Side-chain changes in an antibody Fv modelled against SecB

The starting design was an antibody Fv: VH: EVQLLESGGGLVQPGGSLRLSCAASGLTSDLYPMTWVRQAPGKGLEWVSGIQGPFGWTYYADSVKGRFTISRDNSKNTLYLQMNSLRAEDTAVYYCAKSLVGYRSFHYWGQGTLVTVSS VL: DIQMTQSPSSLSASVGDRVTITCRSSQGINSYLAWYQQKPEKAPQSLIYAASNLRSGVPSRFSGSGSGTDFTLTISNLQPEDFATYYCQQGFTRPFTFGGGTKVEIK

Its target was the preprotein translocase subunit SecB from Carboxydocella: MDEKLYNTFISLINLNSIELDLLHVIKNENFNKQEQLLNIGIKFEILEINHNGYELNVPFNMTVIAYSGNNEGEGIDENIKDEDKCFTISLQFTLSYNFLVNDENKKLINEFTEEVFSEFANRNVIINAWPYARELVSNLTTRMGFAPLFIPPYKNLPVF

Predicted starting complex, target first:
Amino acid sequence: MDEKLYNTFISLINLNSIELDLLHVIKNENFNKQEQLLNIGIKFEILEINHNGYELNVPFNMTVIAYSGNNEGEGIDENIKDEDKCFTISLQFTLSYNFLVNDENKKLINEFTEEVFSEFANRNVIINAWPYARELVSNLTTRMGFAPLFIPPYKNLPVF
Amino acid sequence: EVQLLESGGGLVQPGGSLRLSCAASGLTSDLYPMTWVRQAPGKGLEWVSGIQGPFGWTYYADSVKGRFTISRDNSKNTLYLQMNSLRAEDTAVYYCAKSLVGYRSFHYWGQGTLVTVSS
Amino acid sequence: DIQMTQSPSSLSASVGDRVTITCRSSQGINSYLAWYQQKPEKAPQSLIYAASNLRSGVPSRFSGSGSGTDFTLTISNLQPEDFATYYCQQGFTRPFTFGGGTKVEIK
């Protein structure tokens, strides 16, 4: 009954706010940006979900690295030499959601389990966070003197 | 319901190779982390390797880095562990585990498959 | 790497007792702490996630508490089926690490 339960869950919860918790930006001033093709590495993760009464707080982290050369390793950040990095952007948002609680649904809301919260983070929270990360990265790359970096839309989401 | 079933364990000589498989059902998104955890006979649990994300970001314990390779086949919903240059200290029951996004713990476990590295 | 220290390494208790197991991390891990139960010759099973949240389907006699570096698993009203080894695990930073385990024996 996962899809029926999921549809009930999302009908009872609304996005309240998206807050920037951390931004760390490094530009390599010694990098010759005009003469190199750049590869873009993107890593993202949902961190620990917090439950506070009828509020759900979901941290979202993204790291973007622009780099040159071939990168043969796995776990992108570990295998890229500092000299090959053009810039690194690390950001974290917290997305806060509120349940639409009333006397009739309070018992149902209290019965939701970690599986549905995780599915919500996987399916909906990433969609909500992604445009904000895209805009911030585009803005920052322009300010660093590059052509704006356009992170593509998130296409792996099952809501399609 | 999530189900995980490991296979491919067995007896192998030091320096040998072995490939473990974990057939998974349920939670088919590539954002749910999948992990290998091992337990040497009579010992505690040790995290070995993990894979997650749409681009297959991989992580390894130092004790296996360079010798073991984690991979997945999303079309078969299957996790693999290629183990090369095996040593006696790699002898363990190897568990496949799957995590819920947002909790960084191991929510679903397989039954395990025994790997014995002995002359 | 974050070292996880569990105590005691073993204990004996009677049915109905209240049992407390502790886990200490070598550095702050916020609430990224999980507890597992492992019965002889079986896979581990998740009990507690995020330090204090009971996994669905786990009996309410299990509870977890703590944050930062000091964490506790409590079993109230110990039952015969609670004979097992219990492990804590930190999920704050990779490599994820486990405590050494606590074997609970029923008298």
């Amino acid at each position: 009954m996962d899809e029926k339960l999921y549809n009930t869950f999302i009908s009872l919860i609304n996005l309240n706010s998206i807050e920037l918790d951390l931004l760390h930006v490094i530009k390599n001033e010694n990098f010759n940006k005009q003469e190199q093709l750049l590869n873009i590495g993107i890593k993202f993760e949902i961190l620990e979900i917090n439950h506070n009464g009828y509020e759900l707080n979901v941290p979202f982290n993204m790291t973007v690295i622009a780099y040159s050369g071939n990168n043969e390793g796995e776990g992108i950040d570990e295998n890229i030499k500092d000299e090959d990095k053009c810039f690194t952007i690390s950001l974290q948002f917290t997305l806060s959601y509120n349940f639409l609680v009333n006397d009739e649904n309070k018992k149902l809301i209290n019965e939701f389990t970690e599986e549905v919260f995780s599915e919500f983070a996987n399916r909906n929270v990433i969609i909500n966070a992604w445009p904000y990360a895209r805009e911030l990265v585009s803005n920052l790359t322009t300010r660093m003197g590059f052509a704006p970096l356009f992170i593509p839309p998130y296409k792996n989401l099952p809501v399609f | 319901e999530v189900q995980l079933l490991e296979s491919g364990g067995g007896l192998v000589q030091p320096g040998g190779s072995l490939r473990l498989s974990c057939a998974a059902s349920g939670l088919t998104s590539d954002l749910y982390p999948m992990t290998w955890v091992r337990q040497a006979p009579g010992k505690g649990l040790e995290w070995v390797s993990g894979i997650q994300g749409p681009f297959g970001w991989t992580y390894y314990a130092d004790s296996v880095k360079g010798r073991f390779t984690i991979s997945r086949d999303n079309s078969k919903n299957t996790l693999y562990l290629q183990m090369n240059s095996l040593r006696a200290e790699d002898t363990a029951v190897y568990y496949c585990a799957k995590s819920l996004v947002g909790y960084r713990s191991f929510h679903y476990w397989g039954q395990g498959t025994l790997v014995t590295v002995s002359s | 790497d974050i070292q996880m220290t569990q105590s005691p390494s073993s204990l004996s208790a009677s049915v109905g007792d209240r049992v407390t197991i502790t886990c200490r991390s070598s550095q702050g891990i916020n609430s990224y702490l999980a507890w597992y139960q492992q019965k002889p010759e079986k896979a581990p099973q998740s009990l507690i996630y995020a330090a204090s949240n009971l996994r669905s389907g786990v009996p309410s006699r299990f509870s977890g508490s703590g944050s930062g570096t000091d964490f506790t698993l409590t079993i109230s009203n110990l039952q015969p089926e609670d004979f097992a080894t219990y492990y804590c695990q930190q999920g704050f930073t990779r490599p994820f690490t486990f405590g050494g385990g606590t074997k609970v024996e029923i008298k």

All structures and outcomes here were computed from models of the interface rather than measured. Numbering runs sequentially along each chain instead of following an antibody scheme. Binder residues are marked VH or VL, and unmarked residues belong to the target.

The Fv initially lay across a target strand and loop, Ile42 to Ile49, and a helical surface running from Glu114 to Asn122. VH Trp57 in CDR-H2 rested on the strand, while VH Leu100 and VH Val101 in CDR-H3 met the helical surface. VH Arg104 and VL Arg94 formed salt bridges with Glu45, as VL Arg55 did with Glu114 and Glu115. This design served as the first running best.

1. VH T58R and VL S31T changed peripheral residues, the first grazing Glu74 and Gly75, the second Glu48. Predicted binding showed approximate parity with the running best, and neither change was kept. VH Arg58 found no steady partner. VL Thr31 hydrogen-bonded to Glu48, a gain perhaps offset by packing lost in CDR-H1.

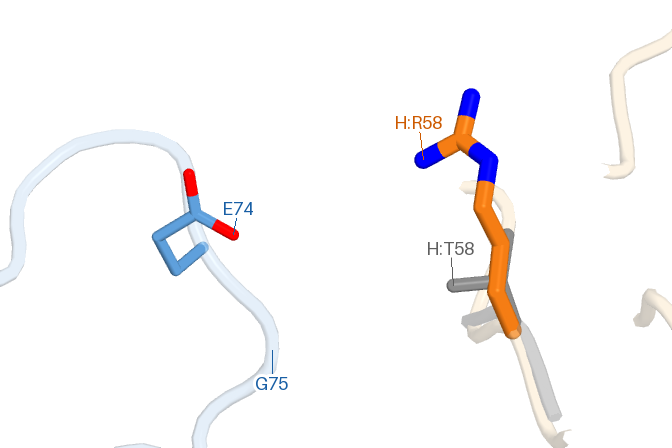
VH T58R is shown near Glu74 and Gly75, with the old side chain gray, the new one orange and target residues blue. Throughout, dashed lines are the polar contacts of just the one model drawn; the text goes by what most predictions agree on, which may be fewer bonds.

2. VH P54H replaced a proline resting on Phe44, and VL Y49R a framework tyrosine resting on Glu114. Once both were introduced, the modelled binder was neither appreciably tighter nor weaker, and the running best stood. VL Arg49 paired with Glu48 and Glu114, possibly compensating for VH His54, which left Phe44 and only brushed the target's C-terminus.

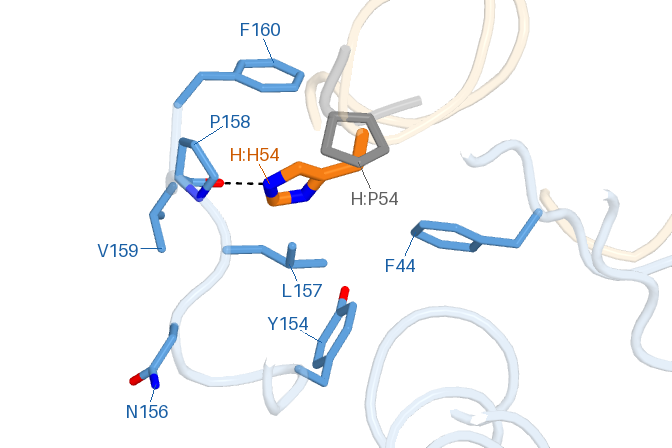
VH P54H is shown with Phe44 and the C-terminal Pro158, Val159 and Phe160.

3. VH Y103V replaced a tyrosine that lay against Ile49 and Glu114 and hydrogen-bonded to His51, while VL Y32F altered a ring touching Glu48. The variant came out behind the running best in prediction. VL Phe32 added contact with Leu47, but VH Val103 held nothing steadily, and VL Arg55 lost its bridge to Glu115. Valine may have been too short here.

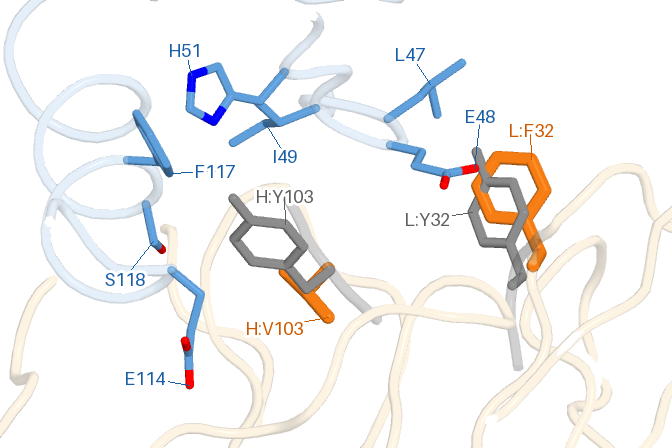
VH Y103V and VL Y32F are shown with Leu47, Glu48, Ile49, His51 and Glu114.

4. VH Y103R changed the same CDR-H3 tyrosine, and VL Y49L the framework ring on Glu114. The computed result was a large loss of binding. VH Arg103 bridged to Glu48 and Glu114, and VL Leu49 still touched Glu114, but VL Arg55 lost its salt bridges. The new arginine may have competed with the established one.

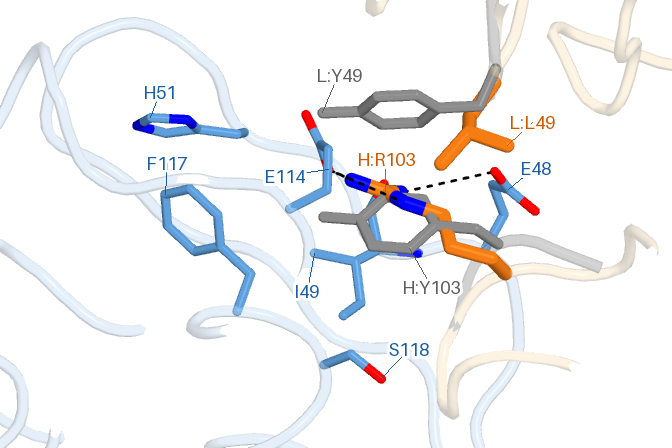
VH Y103R and VL Y49L are shown with Glu48, Ile49, His51 and Glu114.

5. VH L100S shortened a side chain lying on Glu114, Glu115 and Ser118, and VL S31R enlarged one skimming Glu48. With these changes, the binder was predicted to become much weaker. VH Ser100 made only a backbone hydrogen bond to Ser118, and VL Arg31 had no lasting contact. The pose shifted and other CDR-H3 hydrogen bonds broke, suggesting that leucine had helped seat the loop.

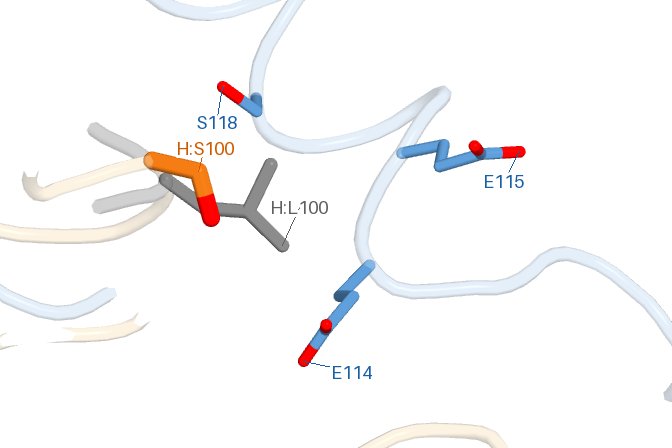
VH L100S is shown with Glu114, Glu115 and Ser118.

6. VH F55E replaced a ring just reaching Ile42, and VL R94F an arginine paired with Glu45. Prediction placed the variant behind the running best. VH Glu55 made only glancing contacts and VL Phe94 no steady ones, so the missing salt bridge was the likelier cause.

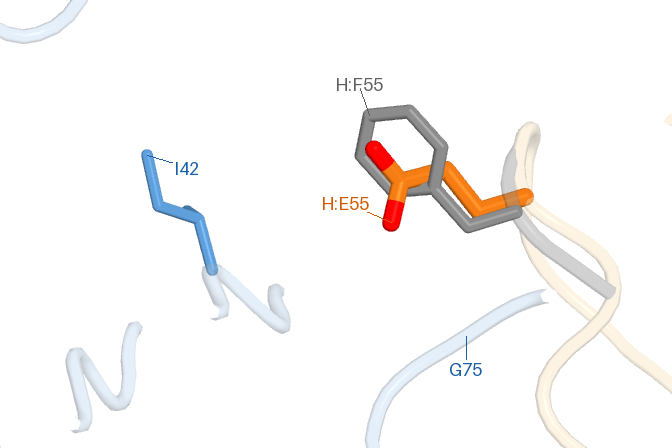
VH F55E is shown with Ile42 and Gly75.

7. VH Y32F altered a tyrosine that hydrogen-bonded to Glu119 and leaned on Asn122, while VH T58L replaced the threonine near Glu74. Modelled binding showed a loss relative to the running best. VH Leu58 settled against Glu74 and VH Phe32 retained Asn122, but the Glu119 bond disappeared. The hydroxyl, a good donor to carboxylates, probably mattered.

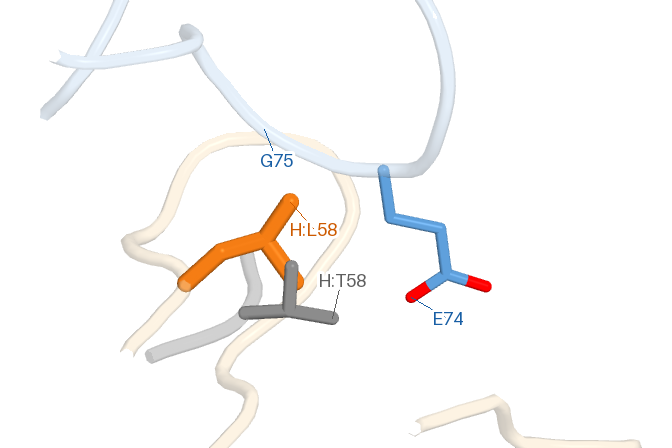
VH T58L is shown with Glu74 and Gly75.

8. VH F55E, beside Ile42, was next combined with VL R94Y, at the bridge to Glu45. The pair made a weaker predicted binder. VH Glu55 now contacted Ile42 and Ile76 and hydrogen-bonded to the Ile42 backbone, while VL Tyr94 lacked a stable partner. The added contacts apparently could not replace the charge pair and other lost interactions.

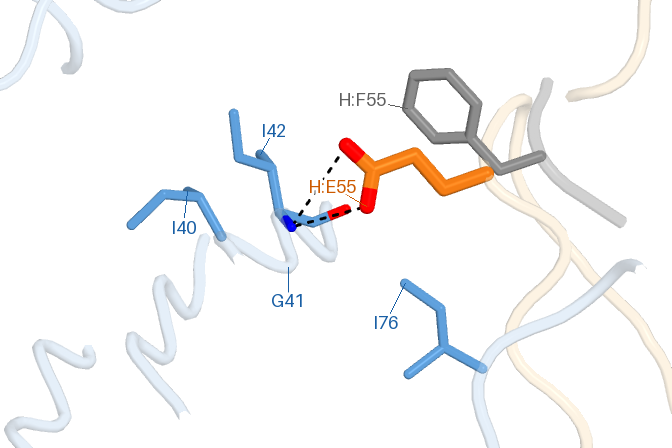
VH F55E is shown with Ile40, Gly41, Ile42 and Ile76.

9. VH L31V trimmed a leucine touching Phe44, Asn122 and Ile126, and VH L100F enlarged the one on Glu114, Glu115 and Ser118. The variant was computed to trail the running best. VH Phe100 kept the same partners, but VH Val31 reached only Asn122, and VL Arg55 lost its bridge to Glu115. Either reduced reach or added bulk could have been responsible.

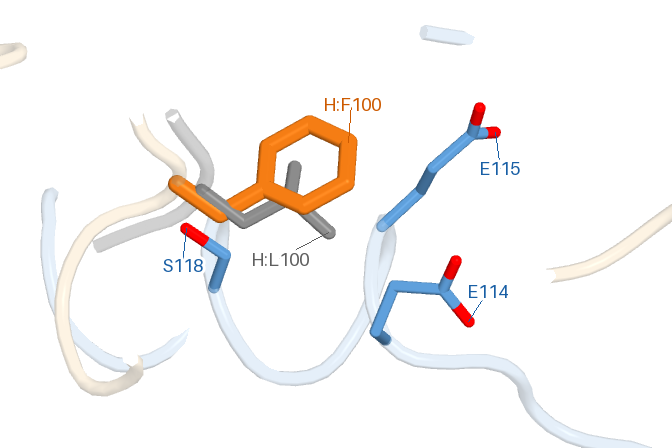
VH L100F is shown with Glu114, Glu115 and Ser118.

10. VH L27F changed a leucine grazing Glu119, and VH Y103M the tyrosine contacting Ile49, His51 and Glu114. The result was a predicted gain in binding, and this variant became the running best. The pose shifted: VH Met103 hydrogen-bonded through its backbone to Glu45, VH Leu100 did likewise to Asn122, and VH Leu31 moved onto Arg123. VH Phe27 had no steady target contact. The benefit probably came from reseating the Fv, though neither change was isolated.

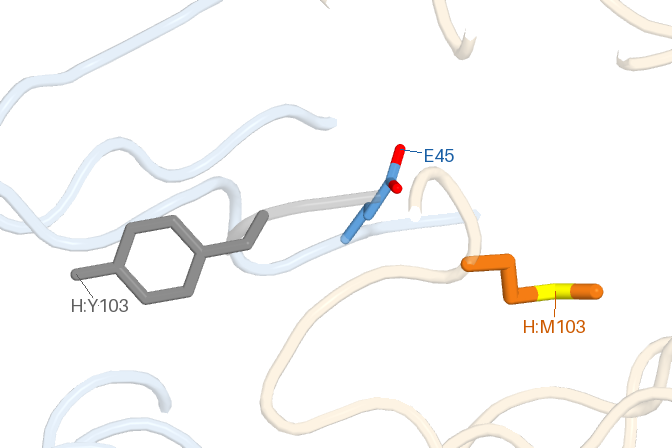
VH Y103M is shown near Glu45, with the old binder laid onto the new pose.

11. VL Y49F and VL S56E changed residues that now rested on Glu48 and Glu114, respectively. Once they were introduced, the modelled binder became tighter, and both were carried forward. VL Phe49 stayed on Glu48, while VL Glu56 lay along Thr113 and Glu114 and hydrogen-bonded to the latter's backbone. That fit, with new CDR-H1 contacts, may have outweighed repulsion between the neighbouring carboxylates.

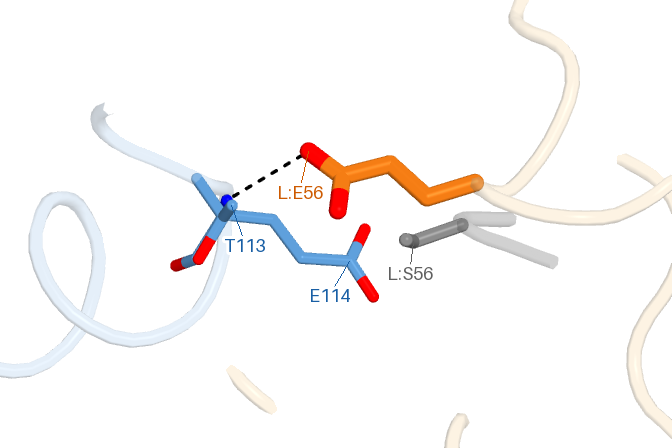
VL S56E is shown with Thr113 and Glu114.

12. VH S105D replaced a serine hydrogen-bonded to Glu48, and VL R94D an arginine now paired with Glu78. The variant came out far behind the running best in prediction. VH Asp105 lost its hold, VL Asp94 sat close to Glu78, and the pose moved. Repulsion from the acidic surface was a likely cause.

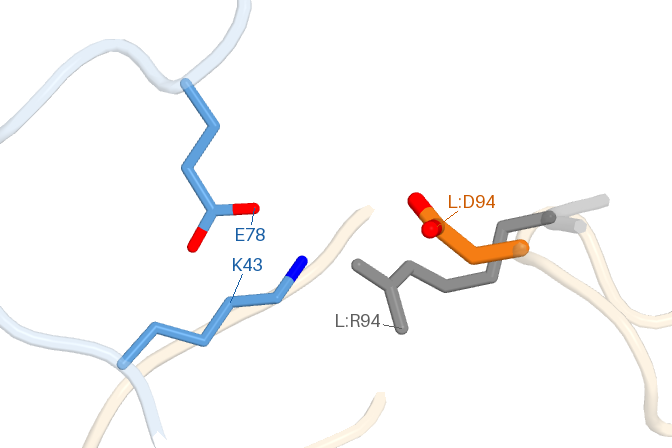
VL R94D is shown with Lys43 and Glu78.

13. VH V101Y enlarged a valine nestled between the Ile46 to Ile49 segment and Ser118, while VH Y108N replaced a tyrosine hydrogen-bonded to Glu115. Computed binding showed a loss. VH Tyr101 kept the valine's partners and added Ala121, but VH Asn108 no longer held Glu115, and VH Ser105 released Glu48. The lost hydrogen bonds plausibly outweighed the extra packing.

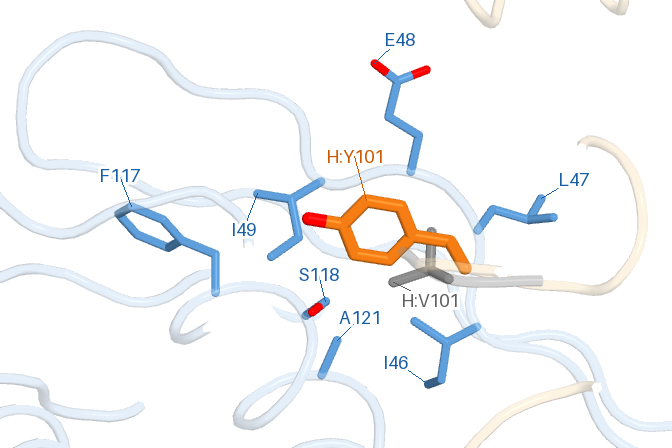
VH V101Y is shown with Ile46 to Ile49, Phe117, Ser118 and Ala121.

14. VH Y32W changed the tyrosine on Ser118 and Glu119, and VH R104G removed a side chain that bridged to Glu45 and lay against Leu47. With both in place, the binder was predicted to be much weaker. It could not be positioned reliably, leaving its contacts unknown, although loss of the salt bridge was a reasonable suspect.

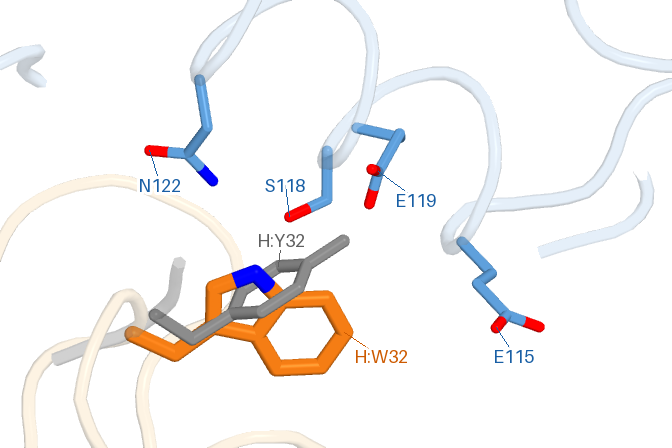
VH Y32W is shown with Glu115, Ser118, Glu119 and Asn122.

15. VH W57F reduced the ring covering Lys43, Phe44 and Ile76, and VL F49Y restored the tyrosine beside Glu48. In the model, this variant fell behind the running best. Both rings kept their partners and VH Phe57 added Ile42, though VH Leu31 lost Asn122. The contacts did not clearly explain the decline.

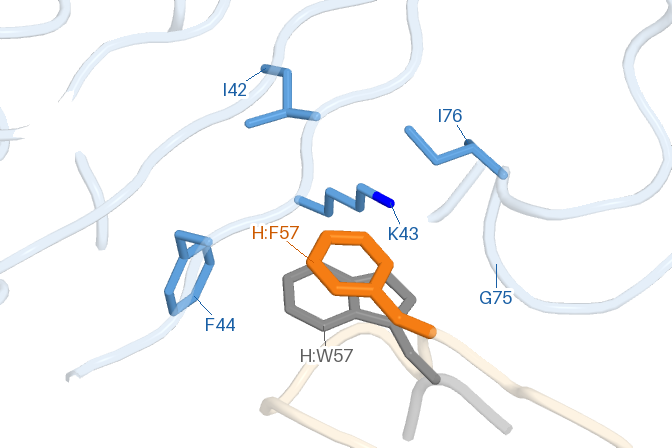
VH W57F is shown with Ile42, Lys43, Phe44 and Ile76.

16. VH L100F replaced the leucine on Glu114 and Ser118, and VH R104F the arginine on Glu45 and Leu47. The predicted result was a large loss of binding, with no dependable pose from which to read contacts. This echoed variant 14 and pointed toward a need for VH Arg104, although the bulk of VH Phe100 may also have contributed.

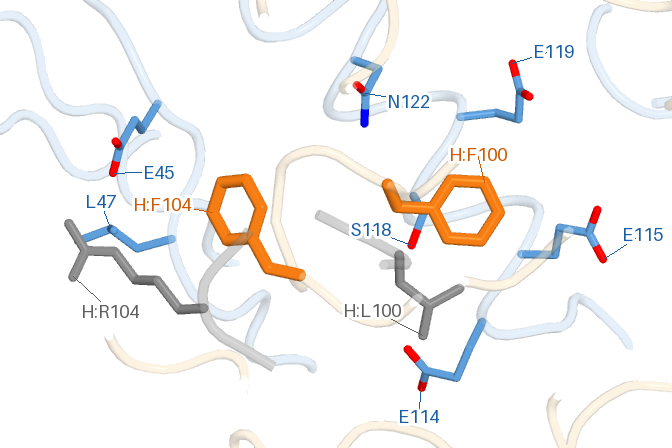
VH L100F and VH R104F are shown with Glu45, Leu47, Glu114 and Ser118.

17. VH L31K changed the leucine against Glu119, Asn122 and Arg123, and VL R55Y the arginine paired with Glu114. Once these were introduced, the computed binder became far weaker, and its placement was too uncertain to assign contacts. Putting a positive charge near Arg123 and removing a salt bridge could each have hurt.

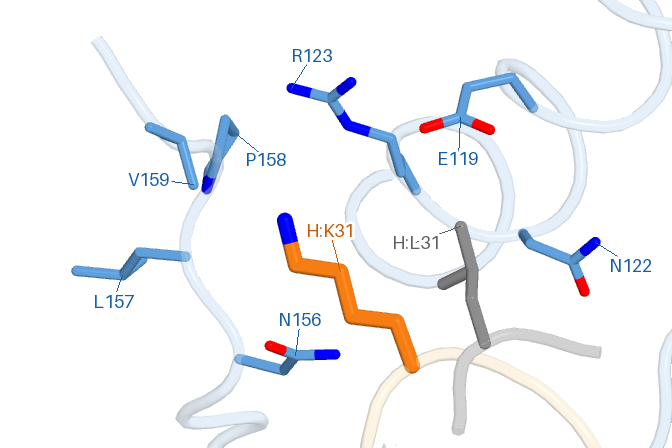
VH L31K is shown with Glu119, Asn122 and Arg123.

The best design overall was variant 11, carrying VH L27F, VH Y103M, VL Y49F and VL S56E. It was predicted to bind better than the starting design, and its interface was modelled with confidence.

Its sequence was: VH: EVQLLESGGGLVQPGGSLRLSCAASGFTSDLYPMTWVRQAPGKGLEWVSGIQGPFGWTYYADSVKGRFTISRDNSKNTLYLQMNSLRAEDTAVYYCAKSLVGMRSFHYWGQGTLVTVSS VL: DIQMTQSPSSLSASVGDRVTITCRSSQGINSYLAWYQQKPEKAPQSLIFAASNLREGVPSRFSGSGSGTDFTLTISNLQPEDFATYYCQQGFTRPFTFGGGTKVEIK

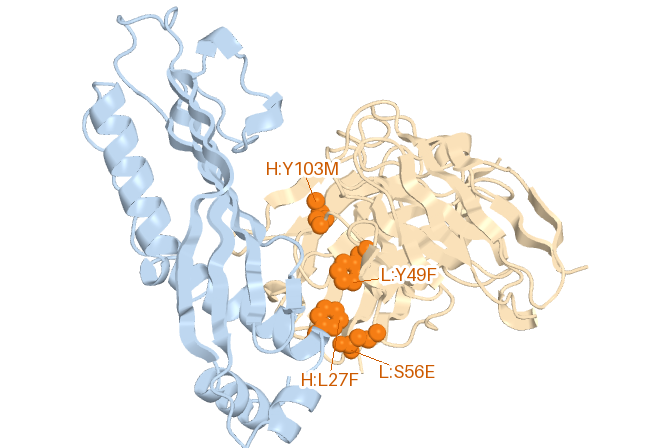
The final complex is shown with the target pale blue, the binder pale orange and the side chains that differ from the start as orange spheres.

The predictions favored a binder that met this target's glutamates with well-placed arginines: VH Arg104 at Glu45, VL Arg55 at Glu114 and VL Arg94 at Glu78. Hydroxyl-bearing side chains supported them, with VH Tyr32 at Glu119, VH Ser105 at Glu48 and VH Tyr108 at Glu115. The preferred packing came from leucines at VH 31 and VH 100, a compact valine at VH 101 and a broad tryptophan at VH 57. Methionine at VH 103 with phenylalanine at VH 27 was also favored, as was phenylalanine at VL 49 with glutamate at VL 56.

Because changes came in pairs, each single-position preference remained an inference. On that basis, the predictions argued against replacing the paired arginines, putting aspartates opposite Glu48 and Glu78, placing valine or arginine at VH 103, shortening the packing leucines, or fitting aromatic rings into VH 100 and VH 101.